# Designing a minibinder against a putative Se/S carrier protein

The target is a putative Se/S carrier protein-like domain-containing protein from Thermincola, or possibly one domain of it.

Target sequence: MLQDIFNLTEFCVITFPNTQSALQAEKILTEEGAEFVLIPTPREISASCGLAVKCSRSNSERYLQILKAKRVPCGDTHYFNRPPRR

Starting binder sequence: QSDLEKAYLAFKAFAKAFYNGESEEEVVRGFARRTEGFSPEAFEWLEEYFEDAEDEMQEIYRAYLEFIRRQ

Co-folded model of the target and the binder:
Amino acid sequence: MLQDIFNLTEFCVITFPNTQSALQAEKILTEEGAEFVLIPTPREISASCGLAVKCSRSNSERYLQILKAKRVPCGDTHYFNRPPRR
Amino acid sequence: QSDLEKAYLAFKAFAKAFYNGESEEEVVRGFARRTEGFSPEAFEWLEEYFEDAEDEMQEIYRAYLEFIRRQ
Repeated sequence: MLQDIFNLTEFCVITFPNTQSALQAEKILTEEGAEFVLIPTPREISASCGLAVKCSRSNSERYLQILKAKRVPCGDTHYFNRPPRR
Repeated sequence: QSDLEKAYLAFKAFAKAFYNGESEEEVVRGFARRTEGFSPEAFEWLEEYFEDAEDEMQEIYRAYLEFIRRQ
């Protein structure tokens, strides 16, 4: 499960306006049993916060709705297609 | 726990300590404890995690590498 997210070649990165929001999102998504990992924000993304959420493209809207319902501020969602690093 | 999972949990703890304002020394010493006994593969995962990290976080990670080398 965790390894599957790390190995995604097509994925989304959800950004956050600040570290507090990113860490709150990590807590909430973990409690919901979401399939994601917390990563450093990829350097090609211009973002206010150095932490972001990586998840599948199919799950990204659902996770954004969960965070919205819990009033967690989110930044933009970015789409990636790159080979796994391992 | 796989090497990947160990590295990920250690990275999260590092990032939380760093962003919560712990000193470099506190971050380094805490990370050293969390990474005791890590295999070479776990360290390869850590290198991947820190590759995109902010410059200051990378500097602290390199200070950590020097700290454990002296142990």

All structures and binding outcomes here are computer predictions rather than laboratory measurements.

## Phe11Met

Binder Phe11, in helix 1, rests against target Pro40. What happens when flexible methionine replaces its ring?

Result: The substitution is predicted to be deleterious, so Phe11 stays. Methionine still reaches Pro40, but a flat aromatic face probably fits the proline ring better.

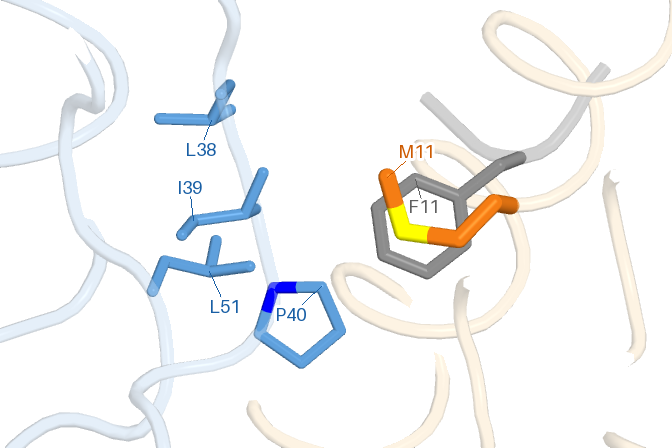
Phe11Met near target Leu38, Ile39, Pro40 and Leu51, with the old side chain gray, the new one orange and target residues blue. Throughout, dashed lines are the polar contacts of just the one model drawn; the description keeps to bonds found in a majority of the models.

## Glu48Lys

Binder Glu48, in helix 3, lies against target Arg85. How does reversing its charge affect the design?

Result: The modelled interaction gets weaker, and Glu48 is kept. Lysine finds no lasting partner, plausibly because target Arg85 and Arg86 repel it.

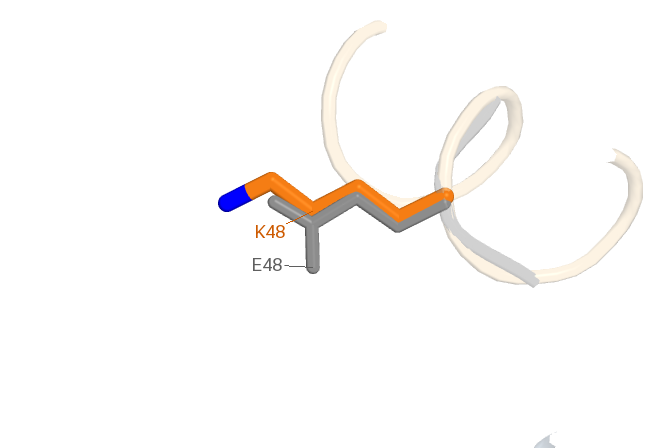
Glu48Lys, with the old binder overlaid on the new pose and no target residue close enough to show.

## Ala53Ser

Binder Ala53, in the loop after helix 3, hydrogen-bonds through its backbone to target Arg43. What does adding a hydroxyl do?

Result: This candidate is predicted to bind more weakly and is dropped. Binder Asp52 gains contact with target Pro40, but the serine only grazes Pro40 and Arg43, and the hydrogen bond disappears. The hydroxyl may unsettle the loop's position.

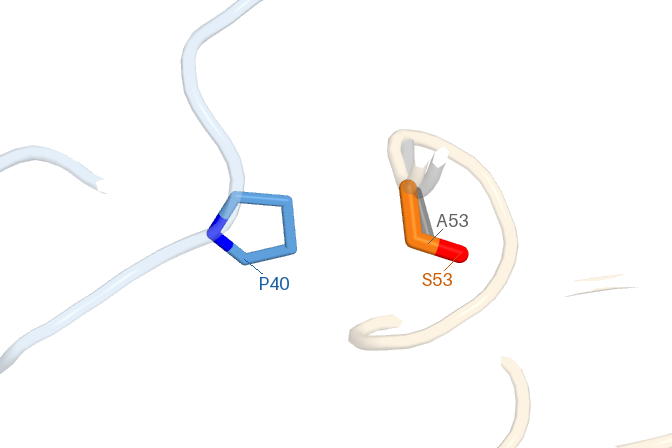
Ala53Ser beside target Pro40.

## Tyr19Arg

Binder Tyr19, in helix 1, sits against target Thr19 and Leu51. How does arginine fare here?

Result: Predicted binding is far weaker, so Tyr19 remains. The candidate cannot be placed reliably on the target, leaving no contacts to interpret. Exchanging a ring for a charge beside leucine is a plausible cause.

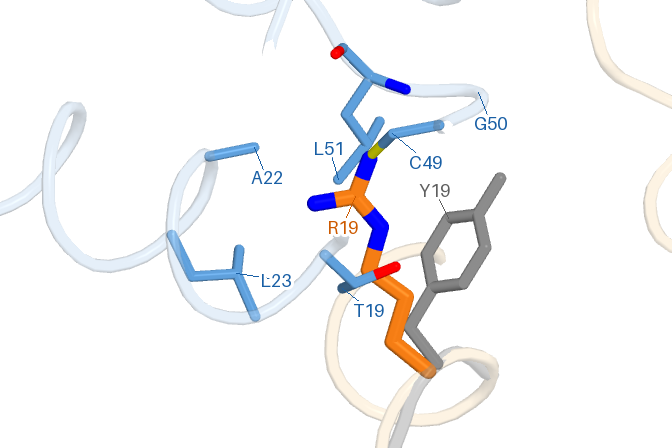
Tyr19Arg overlaid on the earlier design's pose, with target Thr19, Ala22, Leu23, Cys49, Gly50 and Leu51.

## Asp52Asn

Binder Asp52, in the loop, brushes target Pro40, Thr41 and Arg43. What follows from removing its charge while keeping its shape?

Result: The change is predicted to be deleterious and is discarded. The binder shifts, bringing Asn52 against target Gly50. Helix 1 gains contacts with target Leu23, but binder Phe11 leaves Pro40 and binder Ala15 leaves Leu51. The negative charge may help orient the binder near the target's arginines.

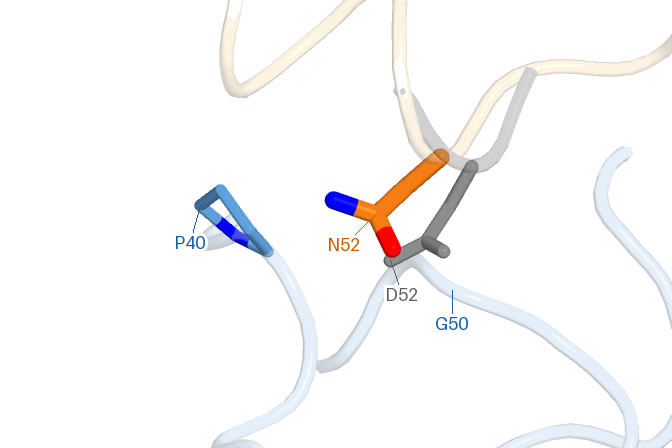
Asp52Asn near target Pro40 and Gly50, with the old binder overlaid on the new pose.

## Tyr49Phe

Binder Tyr49, in helix 3, leans on target Phe6. What difference does deleting its hydroxyl make?

Result: The modelled interaction gets much stronger, and this candidate becomes the best design so far. The ring still meets Phe6, so the contacts alone do not explain the gain. The hydroxyl was probably costly to bury, since a polar group that gives up water needs another hydrogen-bond partner.

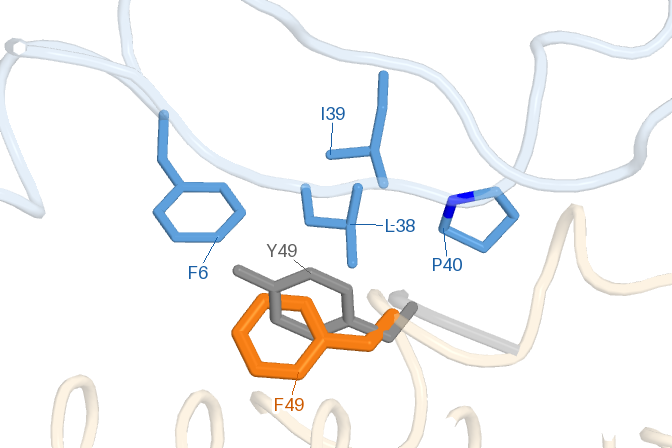
Tyr49Phe among target Phe6, Leu38, Ile39 and Pro40.

## Asn20Ala

Binder Asn20, in helix 1, makes glancing contact with target Leu23. What if it shrinks to alanine?

Result: The substitution is predicted to be neutral and is not adopted. Alanine has no persistent target contact, suggesting that the asparagine contributes little.

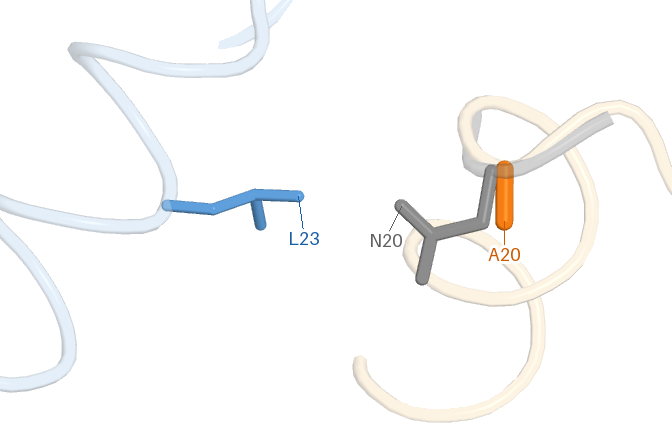
Asn20Ala near target Leu23.

## Trp45Tyr

In the best design so far, binder Trp45 on helix 3 just skims target Gln3. How does a smaller aromatic residue compare?

Result: This candidate is predicted to bind more tightly, so Tyr45 is carried forward with Phe49. The tyrosine settles against target Phe6, as does binder Glu48, while binder Phe49 reaches target Val37. Although binder Tyr8 loses Phe6, the smaller ring seems to let helix 3 fit more closely.

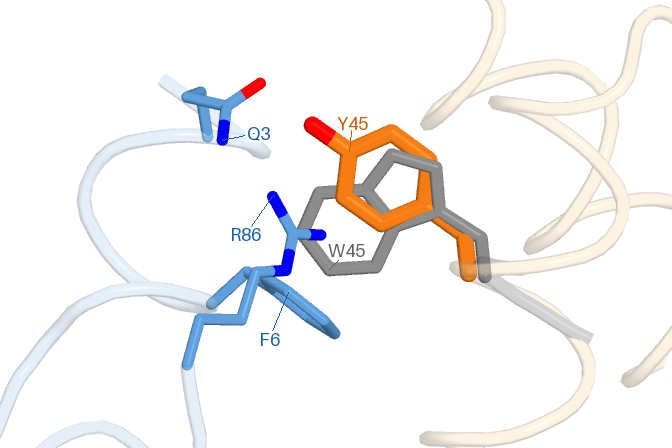
Trp45Tyr with target Gln3, Phe6 and Arg86.

## Lys16Ile

Binder Lys16, in helix 1, touches target Leu23 and forms a salt bridge with target Glu26. What is the effect of a purely hydrophobic side chain?

Result: Weaker binding is predicted, and Lys16 stays. Isoleucine keeps the Leu23 contact but cannot make the salt bridge. Lysine likely suits this spot because its carbon chain serves one neighbor and its charged tip the other.

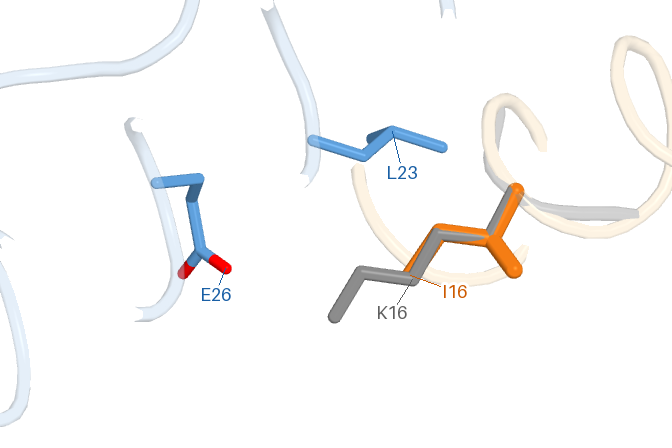
Lys16Ile beside target Leu23 and Glu26.

## Glu54Ser

Binder Glu54, in the loop, lightly touches target Arg43 and Gly50. How does a short, uncharged serine do?

Result: The substitution is predicted to be strongly deleterious and is set aside. Serine still brushes Arg43, and so small a change in contacts does not explain the drop. Longer-range attraction between glutamate and the arginine may matter.

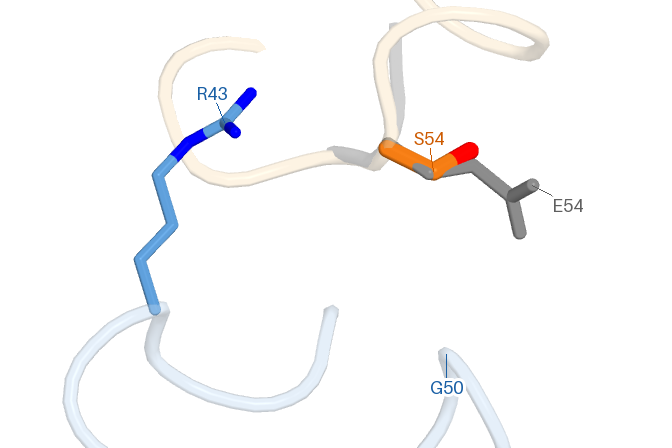
Glu54Ser near target Arg43 and Gly50.

## Tyr19Asp

Binder Tyr19 covers target Thr19 and Leu51. What happens with a short, acidic residue in its place?

Result: The modelled interaction gets much weaker, so tyrosine is retained. Aspartate meets target Thr19, Gln20 and Leu23 instead. Despite some new contacts elsewhere, binder Lys12 loses target Leu38, binder Ala15 loses Leu51, and binder Lys16 loses its bridge to Glu26. Taken with the arginine candidate, this suggests that the site prefers an uncharged ring to either charge.

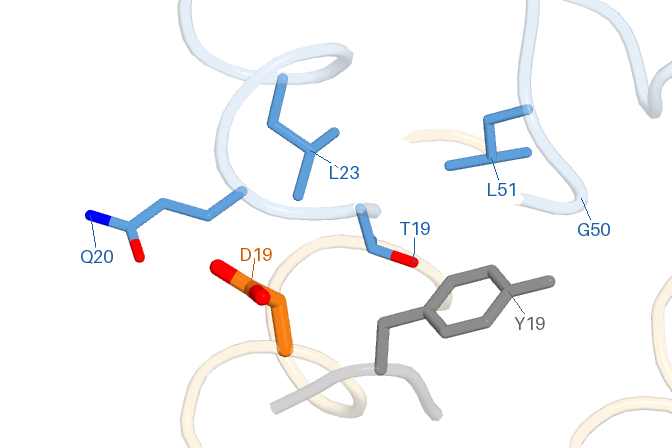
Tyr19Asp with target Thr19, Gln20, Leu23, Gly50 and Leu51.

## Glu66Arg

Binder Glu66, in helix 4, has no regular contact with the target. What does a charge reversal do here?

Result: Predicted binding is essentially unchanged, and the substitution is left out. Arginine also stays clear of the target, though binder Glu48 picks up target Arg85. This position is probably too remote for its charge to matter much.

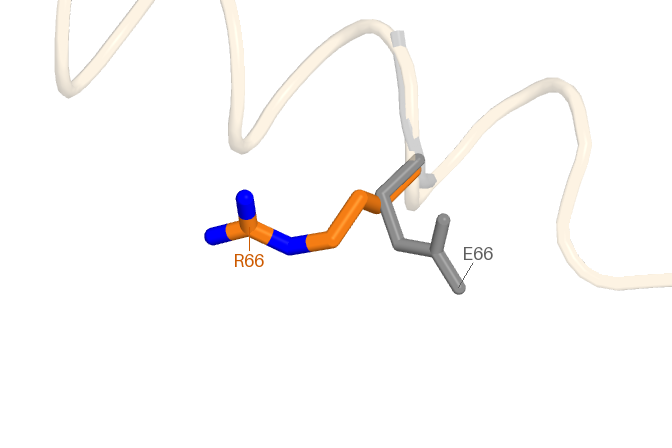
Glu66Arg, with no target residue near enough to draw.

## Ala15Ile

Binder Ala15, in helix 1, sits against target Leu51. How does a larger hydrophobic residue change things?

Result: This candidate is predicted to bind far more weakly, so Ala15 stays. Isoleucine touches both target Leu38 and Leu51, but binder Lys12 loses Leu38 and binder Phe49 loses Val37. The branched side chain may act as a wedge where there is room for little more than a methyl group.

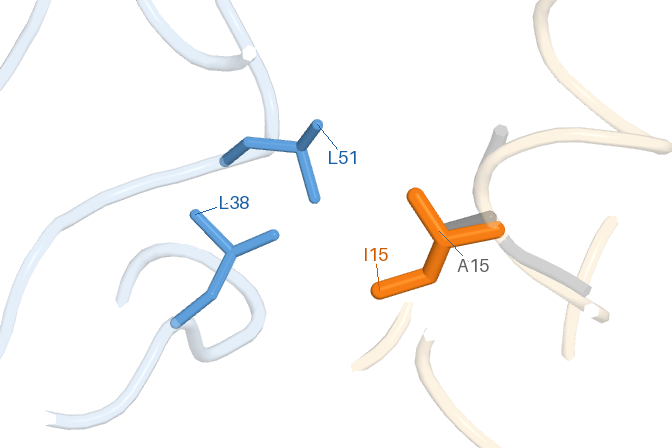
Ala15Ile against target Leu38 and Leu51.

## Glu48Leu

Binder Glu48 now touches target Phe6 and forms a salt bridge with target Arg86. What comes of trading its charge for leucine?

Result: The predicted effect is neutral, and Glu48 remains. Leucine lies against target Phe6 and Arg85, so nonpolar packing may offset the lost bridge. The earlier lysine result could therefore owe more to adding a positive charge than to removing a negative one.

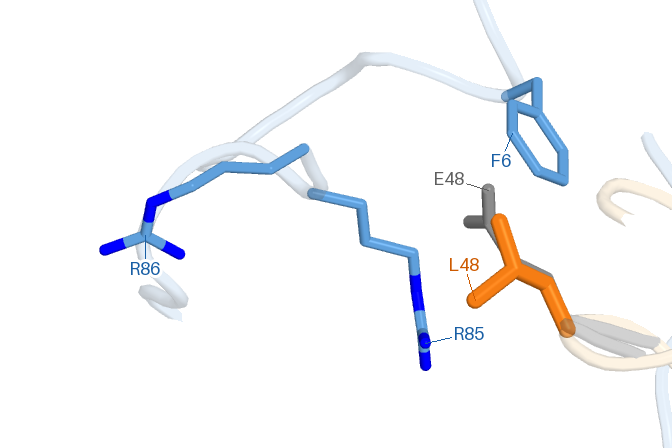
Glu48Leu with target Phe6, Arg85 and Arg86.

## Phe49Tyr

Binder Phe49 contacts target Phe6 and Val37. With tyrosine now at position 45, what does restoring the hydroxyl at 49 do?

Result: The reversal is predicted to be strongly deleterious, and Phe49 is kept. Tyrosine retains Phe6 but loses Val37. Binder Tyr45 and Glu48 also leave Phe6, while binder Tyr8 regains it. Again, the site seems unable to accommodate a hydroxyl on the tip of a rigid ring.

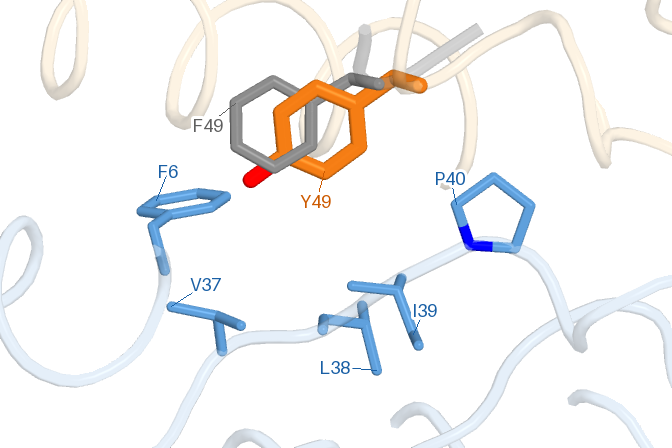
Phe49Tyr among target Phe6, Val37, Leu38, Ile39 and Pro40.

## Glu54Tyr

Binder Glu54 makes only passing contact with target Arg43 and Gly50. How does a large aromatic residue behave in this loop position?

Result: Much weaker binding is predicted, so Glu54 stays. Tyrosine lies against target Thr41 and Gly50 and hydrogen-bonds to the backbone of target Ile45 and Ala47, while binder Lys12 loses target Leu38. Added contacts evidently need not improve a prediction. Serine and tyrosine both remove the negative charge, which may be their shared problem.

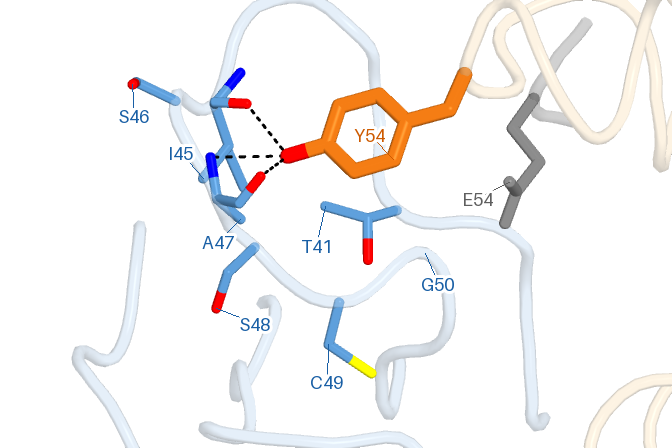
Glu54Tyr with target Thr41, Ile45, Ser46, Ala47, Ser48, Cys49 and Gly50.

## Tyr45Gln

Binder Tyr45 rests against target Phe6. What if polar glutamine replaces the ring?

Result: The modelled interaction becomes far weaker, and the candidate is dropped. Glutamine only grazes target Arg86. Binder Glu48 loses Phe6, binder Phe49 loses Val37, and binder Leu4 loses target Leu2, suggesting that the ring supports its neighbors' packing too.

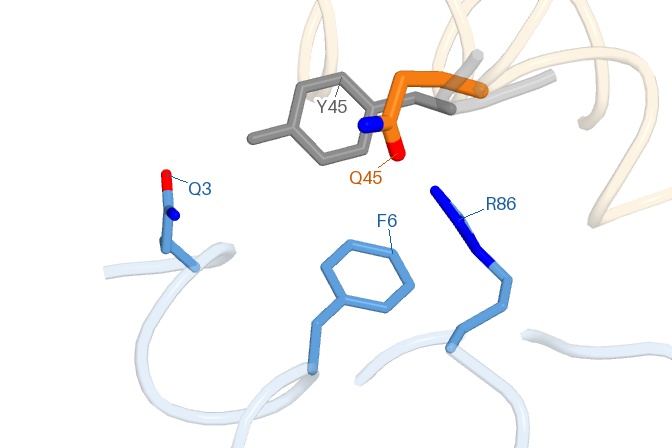
Tyr45Gln near target Gln3, Phe6 and Arg86.

## Phe49Gln

Binder Phe49 sits against target Phe6 and Val37. How does glutamine fare at this position?

Result: The substitution is predicted to be deleterious, so phenylalanine remains. Glutamine gives up both partners for target Pro40, and binder Ala53 loses its own Pro40 contact. The penalty is smaller than for tyrosine, perhaps because a flexible chain can turn its polar end away from the hydrophobic patch.

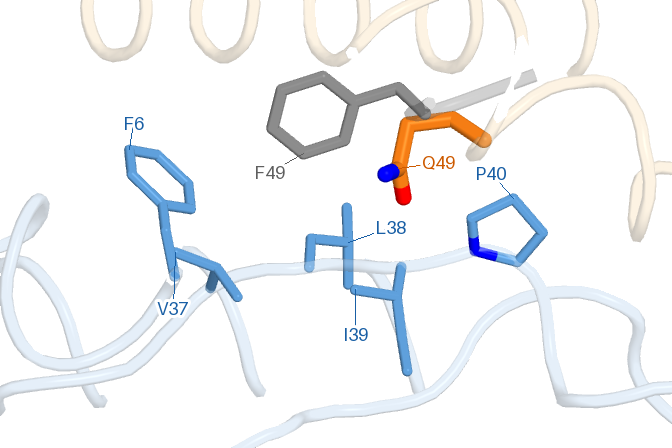
Phe49Gln among target Phe6, Val37, Leu38, Ile39 and Pro40.

## Tyr45Phe

Binder Tyr45 has target Phe6 as its partner. What does removing this hydroxyl do?

Result: The change is predicted to be neutral, and Tyr45 is retained. Phenylalanine keeps the Phe6 contact, and binder Asp52 gains one with target Arg43. Here the ring's size and shape appear to matter more than its hydroxyl.

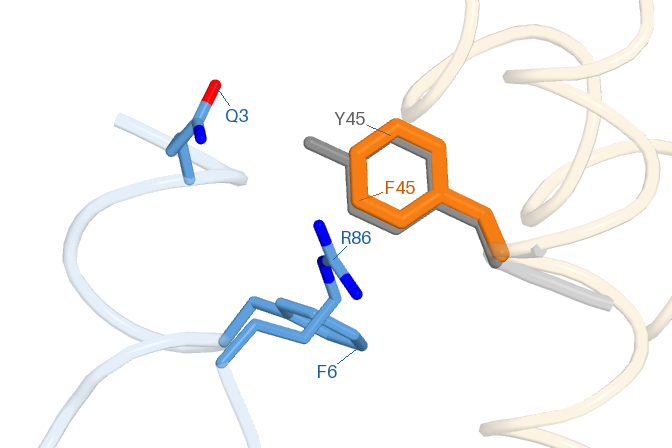
Tyr45Phe with target Gln3, Phe6 and Arg86.

## The final design

The best design overall carries Trp45Tyr + Tyr49Phe. It is predicted to bind much more tightly than the starting design, and its interface is modelled with confidence.

Final binder sequence: QSDLEKAYLAFKAFAKAFYNGESEEEVVRGFARRTEGFSPEAFEYLEEFFEDAEDEMQEIYRAYLEFIRRQ

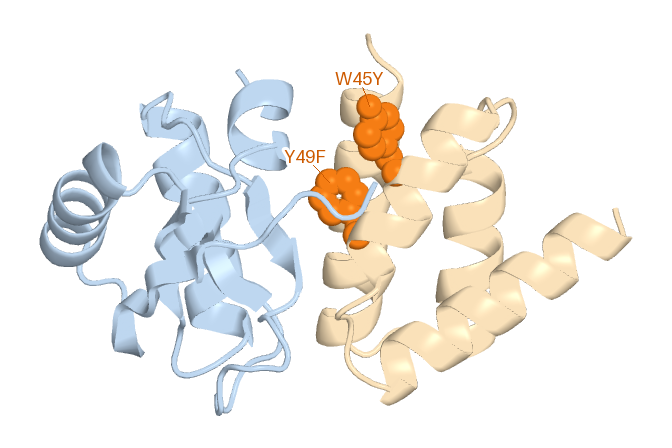
The final complex, with the target pale blue, the binder pale orange and the side chains that differ from the start as orange spheres.

## What this target wants from a binder

The predictions favor aromatic packing from helix 3 around target Phe6 and Val37. Binder position 49 does best with phenylalanine, ahead of glutamine and especially tyrosine. Position 45 takes tyrosine or phenylalanine about equally well, and both are preferred to tryptophan or glutamine.

Along helix 1, the predictions favor Phe11 against target Pro40, with small Ala15 and aromatic Tyr19 against target Leu51. Binder Lys16 suits target Leu23 and Glu26. Binder Leu4, Tyr8 and Lys12 also carry the modelled interface, with Tyr8 hydrogen-bonding to the backbone of target Leu38, but these positions are untested.

Facing the target's arginines, the predictions favor an acidic stretch. In the final model, binder Glu48 pairs with target Arg86, Glu51 with Arg85, Asp52 with Arg82 and Arg85, and Asp55 with Arg43. Binder Ala53 bonds to Arg43 through its backbone, and Glu54 matters despite its faint contacts. Position 48 tolerates leucine, while the substitutions at 20 and 66 make little difference.

The changes to avoid, according to the predictions, are branched bulk at binder position 15, either charge at 19, a positive charge at 48, a hydroxyl at 49 or 53, and loss of the ring at 11 or the charge at 16, 52 or 54.